The target is translation initiation factor 1A from the TACK group of archaea, possibly just one domain of it: MAKKRRKGGGEEAKKEVPLPSQEEGTILCVVVRVLGADHLLIRCQDGVERKARIPGSLRRRMWMREGDIVLAAPWDFRPERADVIYRYSKDEVRRLAEKGIVPRELIELSEEFM

The starting binder is an antibody Fv: VH: QVQLTESGPGLVAPSQSLSITCTVSGFSVTSYSDHWVRQPPGKGLEWLVVILKRGTAYYNSALKSRLSISKDNSKSQVFLKMNSLQTDDTAMYYCARGAYLQYWGQGTTLTVSS VL: DIELTQSPATLSVTPGDSVSLSCRASQSIDDDLHWYQQKSHESPRLLIKYAFVLQSGIPSRFSGSGSGTDFTLSINSVETEDFGMYFCQQTYSVLITFGGGTKLEIK

A model of the two together, with the target as the first chain:
Amino acid sequence: MAKKRRKGGGEEAKKEVPLPSQEEGTILCVVVRVLGADHLLIRCQDGVERKARIPGSLRRRMWMREGDIVLAAPWDFRPERADVIYRYSKDEVRRLAEKGIVPRELIELSEEFM
Amino acid sequence: QVQLTESGPGLVAPSQSLSITCTVSGFSVTSYSDHWVRQPPGKGLEWLVVILKRGTAYYNSALKSRLSISKDNSKSQVFLKMNSLQTDDTAMYYCARGAYLQYWGQGTTLTVSS
Amino acid sequence: DIELTQSPATLSVTPGDSVSLSCRASQSIDDDLHWYQQKSHESPRLLIKYAFVLQSGIPSRFSGSGSGTDFTLSINSVETEDFGMYFCQQTYSVLITFGGGTKLEIK
Repeated sequence: MAKKRRKGGGEEAKKEVPLPSQEEGTILCVVVRVLGADHLLIRCQDGVERKARIPGSLRRRMWMREGDIVLAAPWDFRPERADVIYRYSKDEVRRLAEKGIVPRELIELSEEFM
Repeated sequence: QVQLTESGPGLVAPSQSLSITCTVSGFSVTSYSDHWVRQPPGKGLEWLVVILKRGTAYYNSALKSRLSISKDNSKSQVFLKMNSLQTDDTAMYYCARGAYLQYWGQGTTLTVSS
Repeated sequence: DIELTQSPATLSVTPGDSVSLSCRASQSIDDDLHWYQQKSHESPRLLIKYAFVLQSGIPSRFSGSGSGTDFTLSINSVETEDFGMYFCQQTYSVLITFGGGTKLEIK
């Protein structure tokens, strides 16, 4: 017997979107170029351009395009490389920008691809 | 504006040591790797070493016993030391910055001659 | 260490010709291959990054292709300022290596 989940339980924890965190070593970036099926060239809020890996679970759910804003984790031993953690929707970017979380220069760079 | 400037001794006798300095300016934030590359007269480019922002270094396998790299982040300087110089170490020595060597200095000439 | 072999060693052409320069890696390096131009008495200049991505400020007559072990730099309609040395370089390994270079000279 399939158990029906209660709809709306916990007011959606309000958008459990991951945020950039110095503790976790994550930063916001814009996709500048798609390098193939599982890699991107990204320009991050620290001004550094990185080659980023897209994990298979994320790749299967979403495709990435130039201008997308992503959360990435630079590699400790090779910080010009990174893993993509999350891709933000346009609506999520708007809300984070209203909160001052997305730097203006990243929004401007993202808009150059639209 | 980004600028890398090498300075060194110019002329050194065989068996002596080379010490050269790269001074970096004009970067607004986080460059995280600096390289040394040399070029013998009329020949190709030979990568020597990289130092990452946190101080980890990787050395050319054939030369690692003679090379040492260090840096002073407070002065934006990177230092190369090379021991046991021979005449075939005569070359132009460049510093370069970035994961795929986006920025280059103009180089400093080292001549090893008695 | 990853060895990069460039061919030809020298390529003599007339301005207006289209040319291709080859770089072959001793093992697969995915797309971690970059191209540089070096004119006489100058430092190298980055042209192409990650096999095919044109660096900002580089003329569109330059293009790159390839992946794995075989890479090509193409110049469509060579101009007089294009003569000089061309190097490939890989960053697949933290132990960076350059190819031996191709000299592009006027016929």

The site spans strand residues Arg33 to Leu35, Leu41, Gly47 to Lys51 and Arg81, plus loop residues Asp46 and Asp76 to Glu80. It mixes both charges with a few hydrophobic side chains. Binder residues are marked HC (heavy chain) or LC (light chain) and numbered sequentially along each chain, and unmarked residues are the target's.

Every structure and binding verdict here is computed, and none is measured. Each mutant is built on and compared with the incumbent, the best design so far.

## LC T91S + V94P

In CDR-L3, LC Thr91 makes backbone hydrogen bonds with Arg78 and Arg81, and LC Val94 rests against Arg78. Is complex formation predicted to be favoured or disfavoured by T91S + V94P?

Strongly disfavoured. The mutant has no reliable pose, so there are no new contacts to read. Proline restricts the backbone and could distort a loop that binds through its main chain, but this pair cannot separate the two mutations.

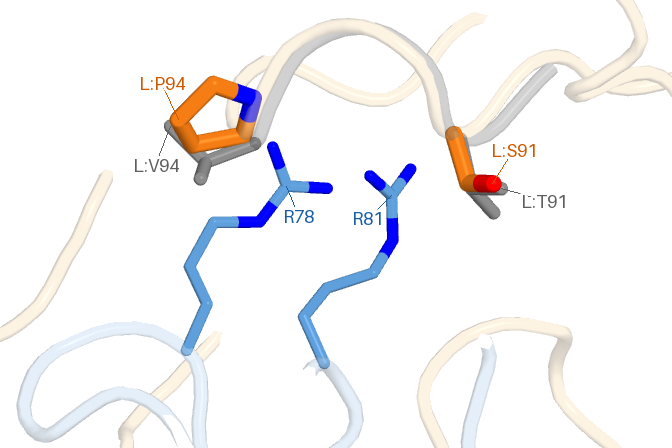
LC T91S + V94P near Arg78 and Arg81, with old side chains in gray, new ones in orange and target residues in blue. Dashes in these pictures mark polar contacts in a single prediction; a bond that most other predictions lack is treated as absent in the text.

## HC V29I + LC T91I

HC Val29 in CDR-H1 only grazes Asp46, while LC Thr91 holds the two arginines. Does the V29I + T91I mutant retain, exceed or fall short of the incumbent's predicted binding?

It retains it. HC Ile29 packs against Asp46 and Gly47, for no net benefit. LC Ile91 keeps both backbone hydrogen bonds, which suggests the threonine hydroxyl is dispensable.

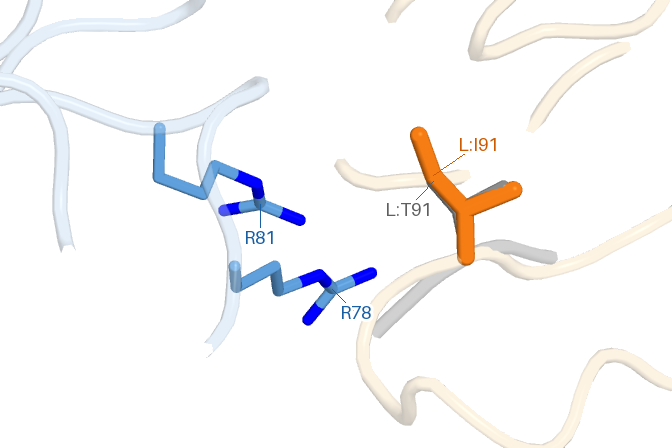
LC T91I beside Arg78 and Arg81.

## HC L52M

HC Leu52 in CDR-H2 brushes Phe77 and Pro79. Is predicted binding lost with L52M?

No, it's preserved. Methionine touches the same two residues just as lightly, so trading one hydrophobic side chain for another seems to offer this loop nothing new.

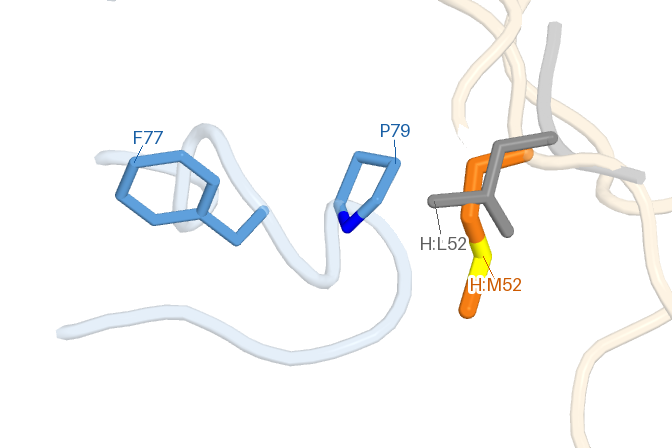
HC L52M beside Phe77 and Pro79.

## HC L52N + K53D

Next to the lightly engaged HC Leu52, HC Lys53 has no lasting contact with the target. Do the predictions favour or disfavour the complex with L52N + K53D?

They favour it strongly, and this mutant becomes the incumbent. HC Asn52 hydrogen-bonds to the Phe77 backbone, and both new residues pack against Pro79. The unchanged HC Arg54 joins in, packing on Pro79 and forming a salt bridge and a backbone hydrogen bond with Asp76.

An amide can pair with exposed backbone in a way leucine and methionine cannot, and removing the lysine may help CDR-H2 approach an arginine-bearing loop. The credit belongs to the pair.

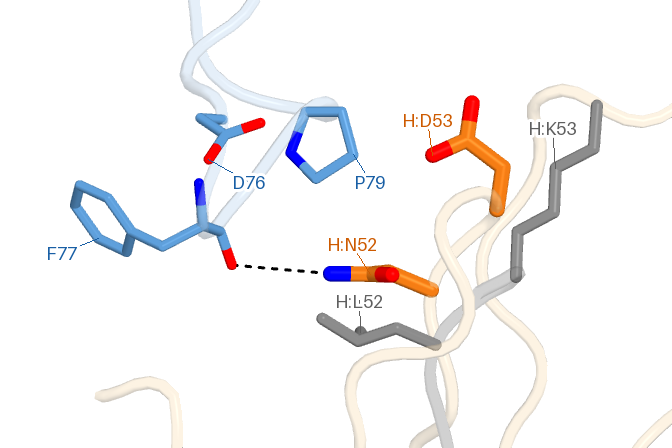
HC L52N + K53D with Asp76, Phe77 and Pro79.

## HC G98V + Y100R

In CDR-H3, HC Gly98 makes no steady contact, and HC Tyr100 hydrogen-bonds to Glu49. Is the G98V + Y100R mutant expected to match, beat or trail the incumbent?

It trails far behind, with no dependable pose. Arginine near a glutamate looks attractive on paper, but it replaces a rigid ring and brings positive charge to a site that already has plenty. Valine may also be too bulky for the glycine's place. Either could be responsible.

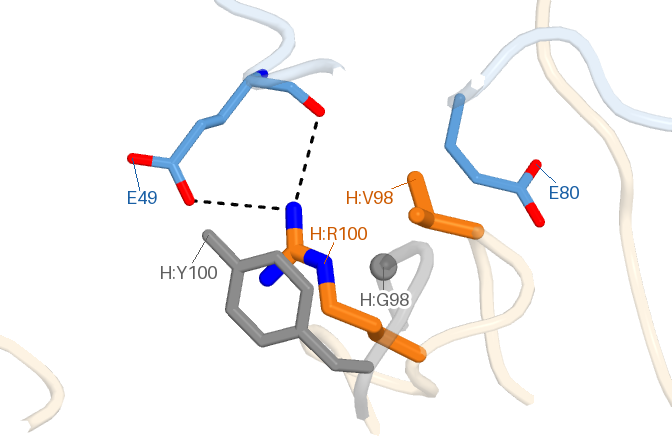
HC G98V + Y100R near Glu49 and Glu80.

## HC S33T

HC Ser33 in CDR-H1 hydrogen-bonds to Glu80 through both its backbone and its side chain. Does S33T cost any predicted binding?

Yes, it declines. Threonine keeps both bonds, but HC Ser31 loses its hydrogen bond to Asp46, HC Asn52 its packing on Pro79, and HC Arg54 its bond to the Asp76 backbone. In this background, the extra methyl group may nudge the neighbouring loops out of position.

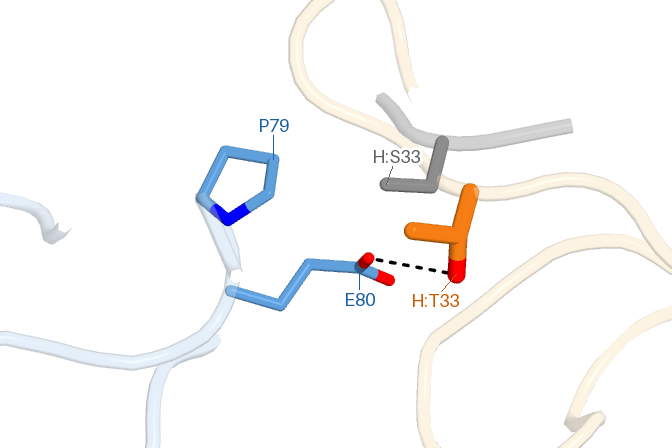
HC S33T beside Pro79 and Glu80.

## HC R54M + LC F52Q

HC Arg54 grips Asp76 and packs on Pro79, while LC Phe52 in CDR-L2 lies against Leu35. Is the modelled complex favoured or disfavoured by R54M + F52Q?

Heavily disfavoured. HC Met54 finds no stable partner, LC Gln52 hardly reaches Leu35, and HC Asp53 comes off Pro79. The likely cause is losing a salt bridge and a hydrophobic contact at once, though their shares are unknown.

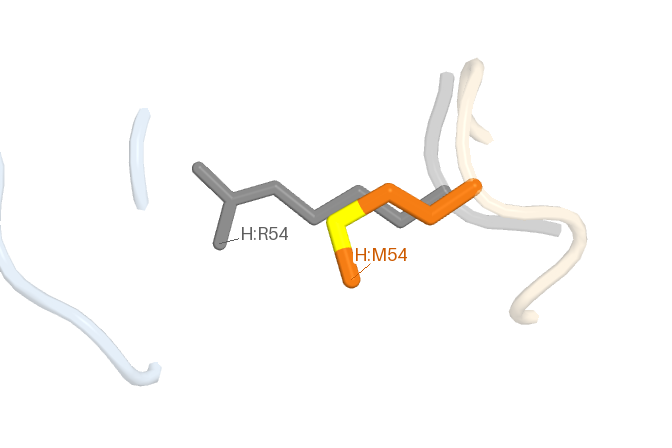
HC R54M, with the old binder laid onto the new pose and no target residue close enough to draw.

## LC S93M

LC Ser93 in CDR-L3 makes a backbone hydrogen bond with Arg78. Does the S93M mutant keep, exceed or fall short of the incumbent's computed binding?

It falls short. Methionine only skims Arg78, the hydrogen bond is gone, and HC Asp53 again leaves Pro79. A backbone bond can still depend on the side chain, and the larger one here probably shifts the loop.

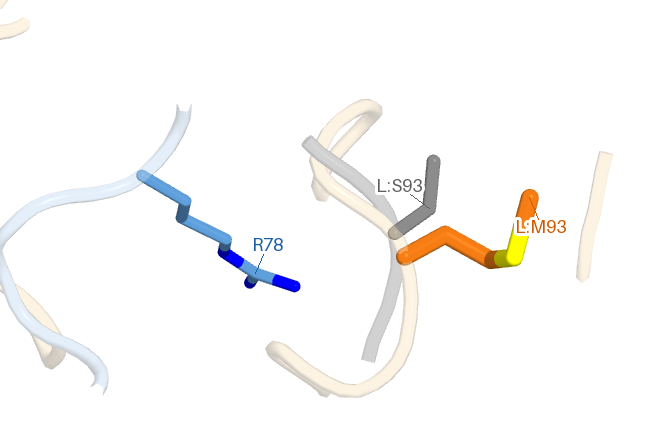
LC S93M beside Arg78.

## LC D31N

LC Asp31 in CDR-L1 forms a salt bridge with Lys51. Is predicted binding lost with D31N?

No, it's gained, and the mutant takes over as incumbent. Asparagine holds Lys51 with a neutral hydrogen bond. The neighbouring LC Asp32 already pairs with that lysine, so a second negative charge may have added little while costing more to strip of water.

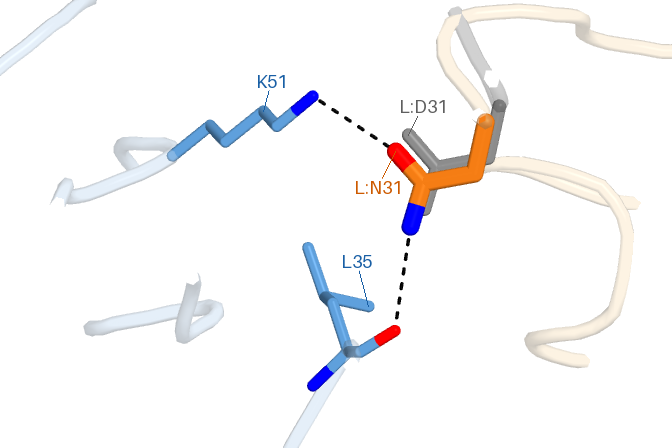
LC D31N with Leu35 and Lys51.

## HC S33T + A99E

HC Ser33 hydrogen-bonds to Glu80, and HC Ala99 in CDR-H3 packs against the same residue. Is complex formation expected to be favoured or disfavoured by S33T + A99E?

Favoured, making this the new incumbent. HC Glu99 forms salt bridges with Arg78 and Arg81 and a backbone hydrogen bond with Glu80, despite sitting close to that like charge. HC Thr33 now packs on Pro79. HC Tyr32 and HC Gln102 pick up Glu80, and LC Val94 reaches Phe77, while CDR-H1 gives up contacts with Asp46 and Gly47.

Since S33T alone hurt an earlier incumbent, the two salt bridges are the likelier source of the gain. A99E is not tested alone, however, and threonine may suit the rearranged interface.

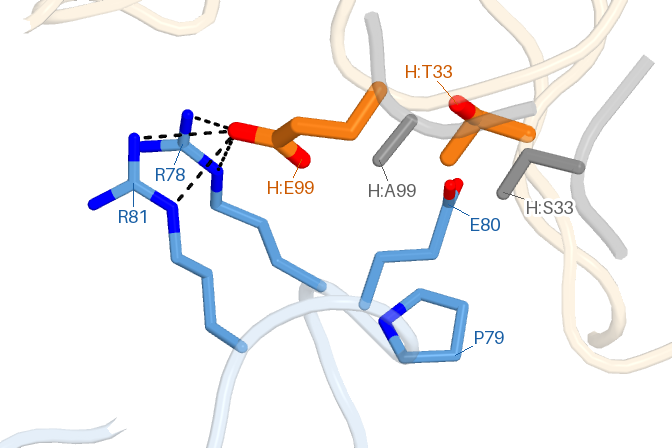
HC S33T + A99E with Arg78, Pro79, Glu80 and Arg81.

## HC S31A

HC Ser31 now lightly touches Asp46, Val48, Arg50, Pro79 and Glu80. Does the S31A mutant retain, surpass or miss the incumbent's predicted binding?

It retains it. Alanine keeps all these glancing contacts except the one with Asp46. With its hydrogen bond already gone, the serine hydroxyl apparently has little to do.

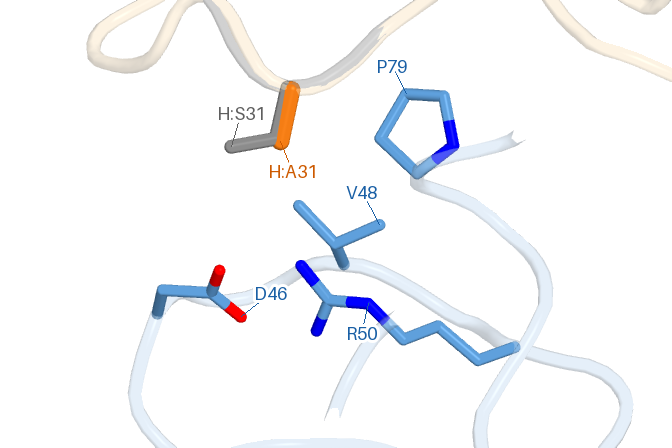
HC S31A among Asp46, Val48, Arg50 and Pro79.

## HC Y58D + LC V53D

HC Tyr58 in CDR-H2 grazes Phe77, and LC Val53 in CDR-L2 packs against Arg33. Is modelled binding lost with Y58D + V53D?

Yes, it drops sharply. LC Asp53 does gain a salt bridge with Arg33, but HC Asp58 makes no steady contact. The HC Asp53 contact with Pro79, the HC Gln102 bond to Glu80 and the LC Lys49 salt bridge with Glu49 all disappear. Such scattered losses suggest the whole Fv sits differently, and either aspartate could be the cause.

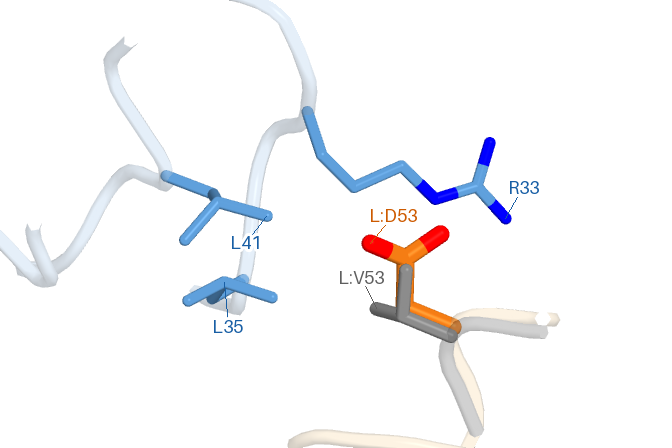
LC V53D with Arg33, Leu35 and Leu41.

## HC T56R

HC Thr56 in CDR-H2 has no regular contact with the target. Does T56R favour or disfavour the predicted complex?

Neither; formation is essentially unaffected. Arginine just reaches Phe77 and finds no acidic partner. The position is probably exposed enough to take a long, charged side chain freely.

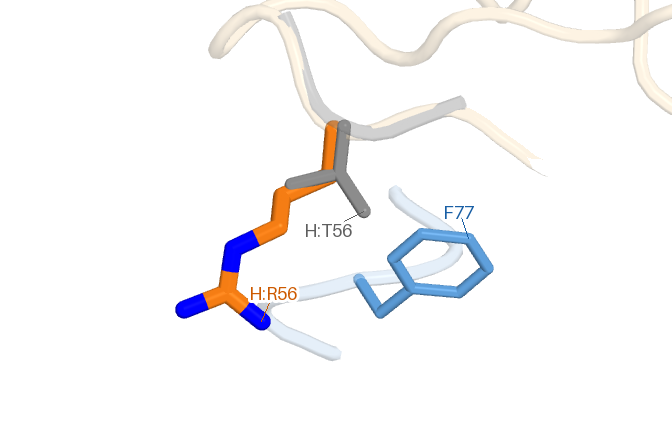
HC T56R near Phe77.

## HC S28T + V29S

In CDR-H1, HC Ser28 stays clear of the target and HC Val29 brushes Asp46 and Val48. Is the S28T + V29S mutant computed to equal, exceed or fall short of the incumbent?

It roughly equals it. HC Thr28 grazes Asp46, HC Ser29 packs against it, and HC Glu99 no longer crowds the charge of Glu80. As with isoleucine at HC position 29, closer contact with Asp46 seems to count for little.

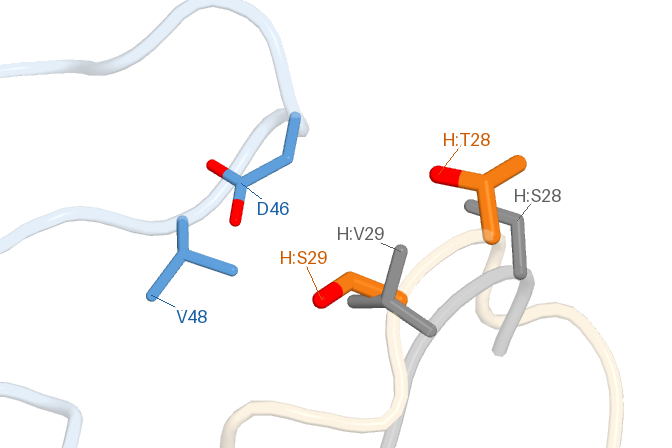
HC S28T + V29S near Asp46 and Val48.

## LC Y92D

LC Tyr92 in CDR-L3 began with a backbone hydrogen bond to Arg78 but now only skims it. Is any predicted binding lost with Y92D?

No, it's preserved. Aspartate stays just as marginal and forms no salt bridge, while HC Thr33 loses its packing on Pro79. Being near an arginine is apparently not enough for an acid to help.

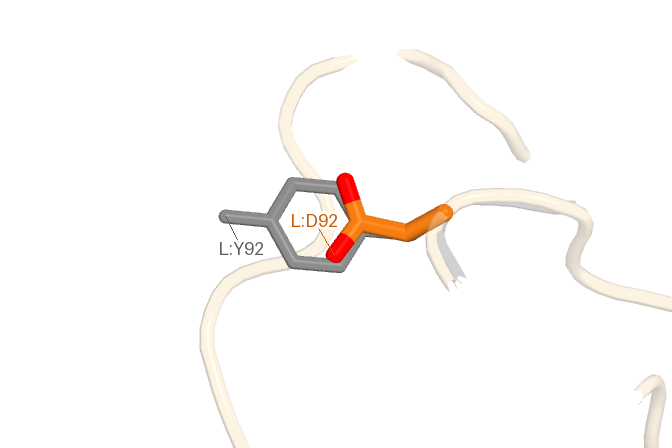
LC Y92D, with no target residue close enough to draw.

## LC T91S

LC Thr91 still makes its backbone hydrogen bonds with Arg78 and Arg81. Is the predicted complex favoured or disfavoured by T91S on its own?

Neither. Serine keeps both bonds, as isoleucine did, and HC Thr33 takes up contact with Glu80 as HC Gln102 lets go. This points to V94P as the likelier problem in the first mutant, although the background has changed since then.

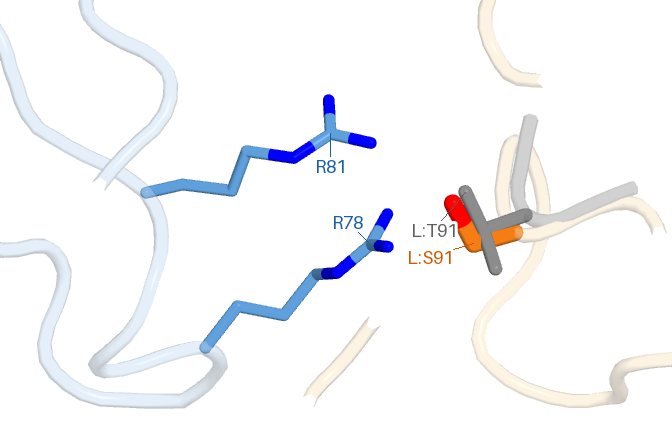
LC T91S beside Arg78 and Arg81.

## What the target wants

The best design carries HC S33T + L52N + K53D + A99E and LC D31N. It has a confidently modelled interface and is predicted to bind far better than the start.

Its sequence is: VH: QVQLTESGPGLVAPSQSLSITCTVSGFSVTSYTDHWVRQPPGKGLEWLVVINDRGTAYYNSALKSRLSISKDNSKSQVFLKMNSLQTDDTAMYYCARGEYLQYWGQGTTLTVSS VL: DIELTQSPATLSVTPGDSVSLSCRASQSIDNDLHWYQQKSHESPRLLIKYAFVLQSGIPSRFSGSGSGTDFTLSINSVETEDFGMYFCQQTYSVLITFGGGTKLEIK

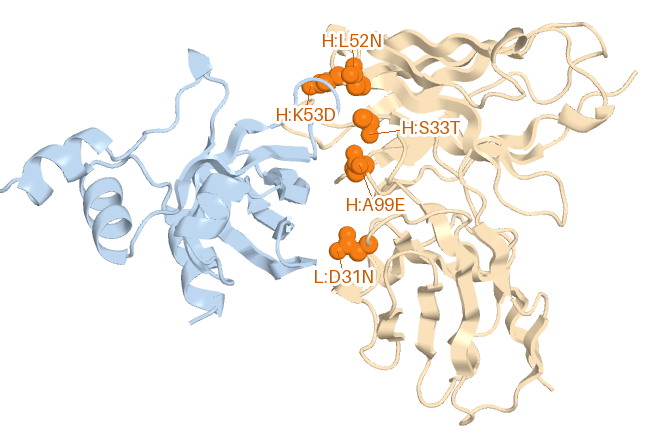
The whole final complex, with the target in pale blue, the binder in pale orange and side chains that differ from the start as orange spheres.

The predictions favour a close polar fit around the stretch from Asp76 to Arg81. HC Glu99 supplies an acid for Arg78 and Arg81, and HC Arg54 a base for Asp76. HC Asn52 offers an amide to the Phe77 backbone, while compact side chains at HC positions 33 and 53 rest on Pro79. CDR-L3 holds the arginines through its backbone, accepting serine, threonine or isoleucine at LC position 91.

On the strands, the models favour one acid and one amide at Lys51: LC Asp32 and LC Asn31, the latter also bonding to the Leu35 backbone. HC Tyr100 and LC Lys49 hold Glu49. The aromatic and hydrophobic trio of LC Tyr50, Phe52 and Val53 covers Arg33, Leu35 and Leu41.

The predictions argue against bulk at LC position 93 and, probably, proline at LC position 94. They also disfavour the paired mutations that remove HC Gly98 and Tyr100, HC Arg54 and LC Phe52, or HC Tyr58 and LC Val53. Changes tried at HC positions 28, 29, 31 and 56 and LC position 92 make little difference. Added charge is expected to help only where it reaches a partner and leaves the surrounding interface well seated.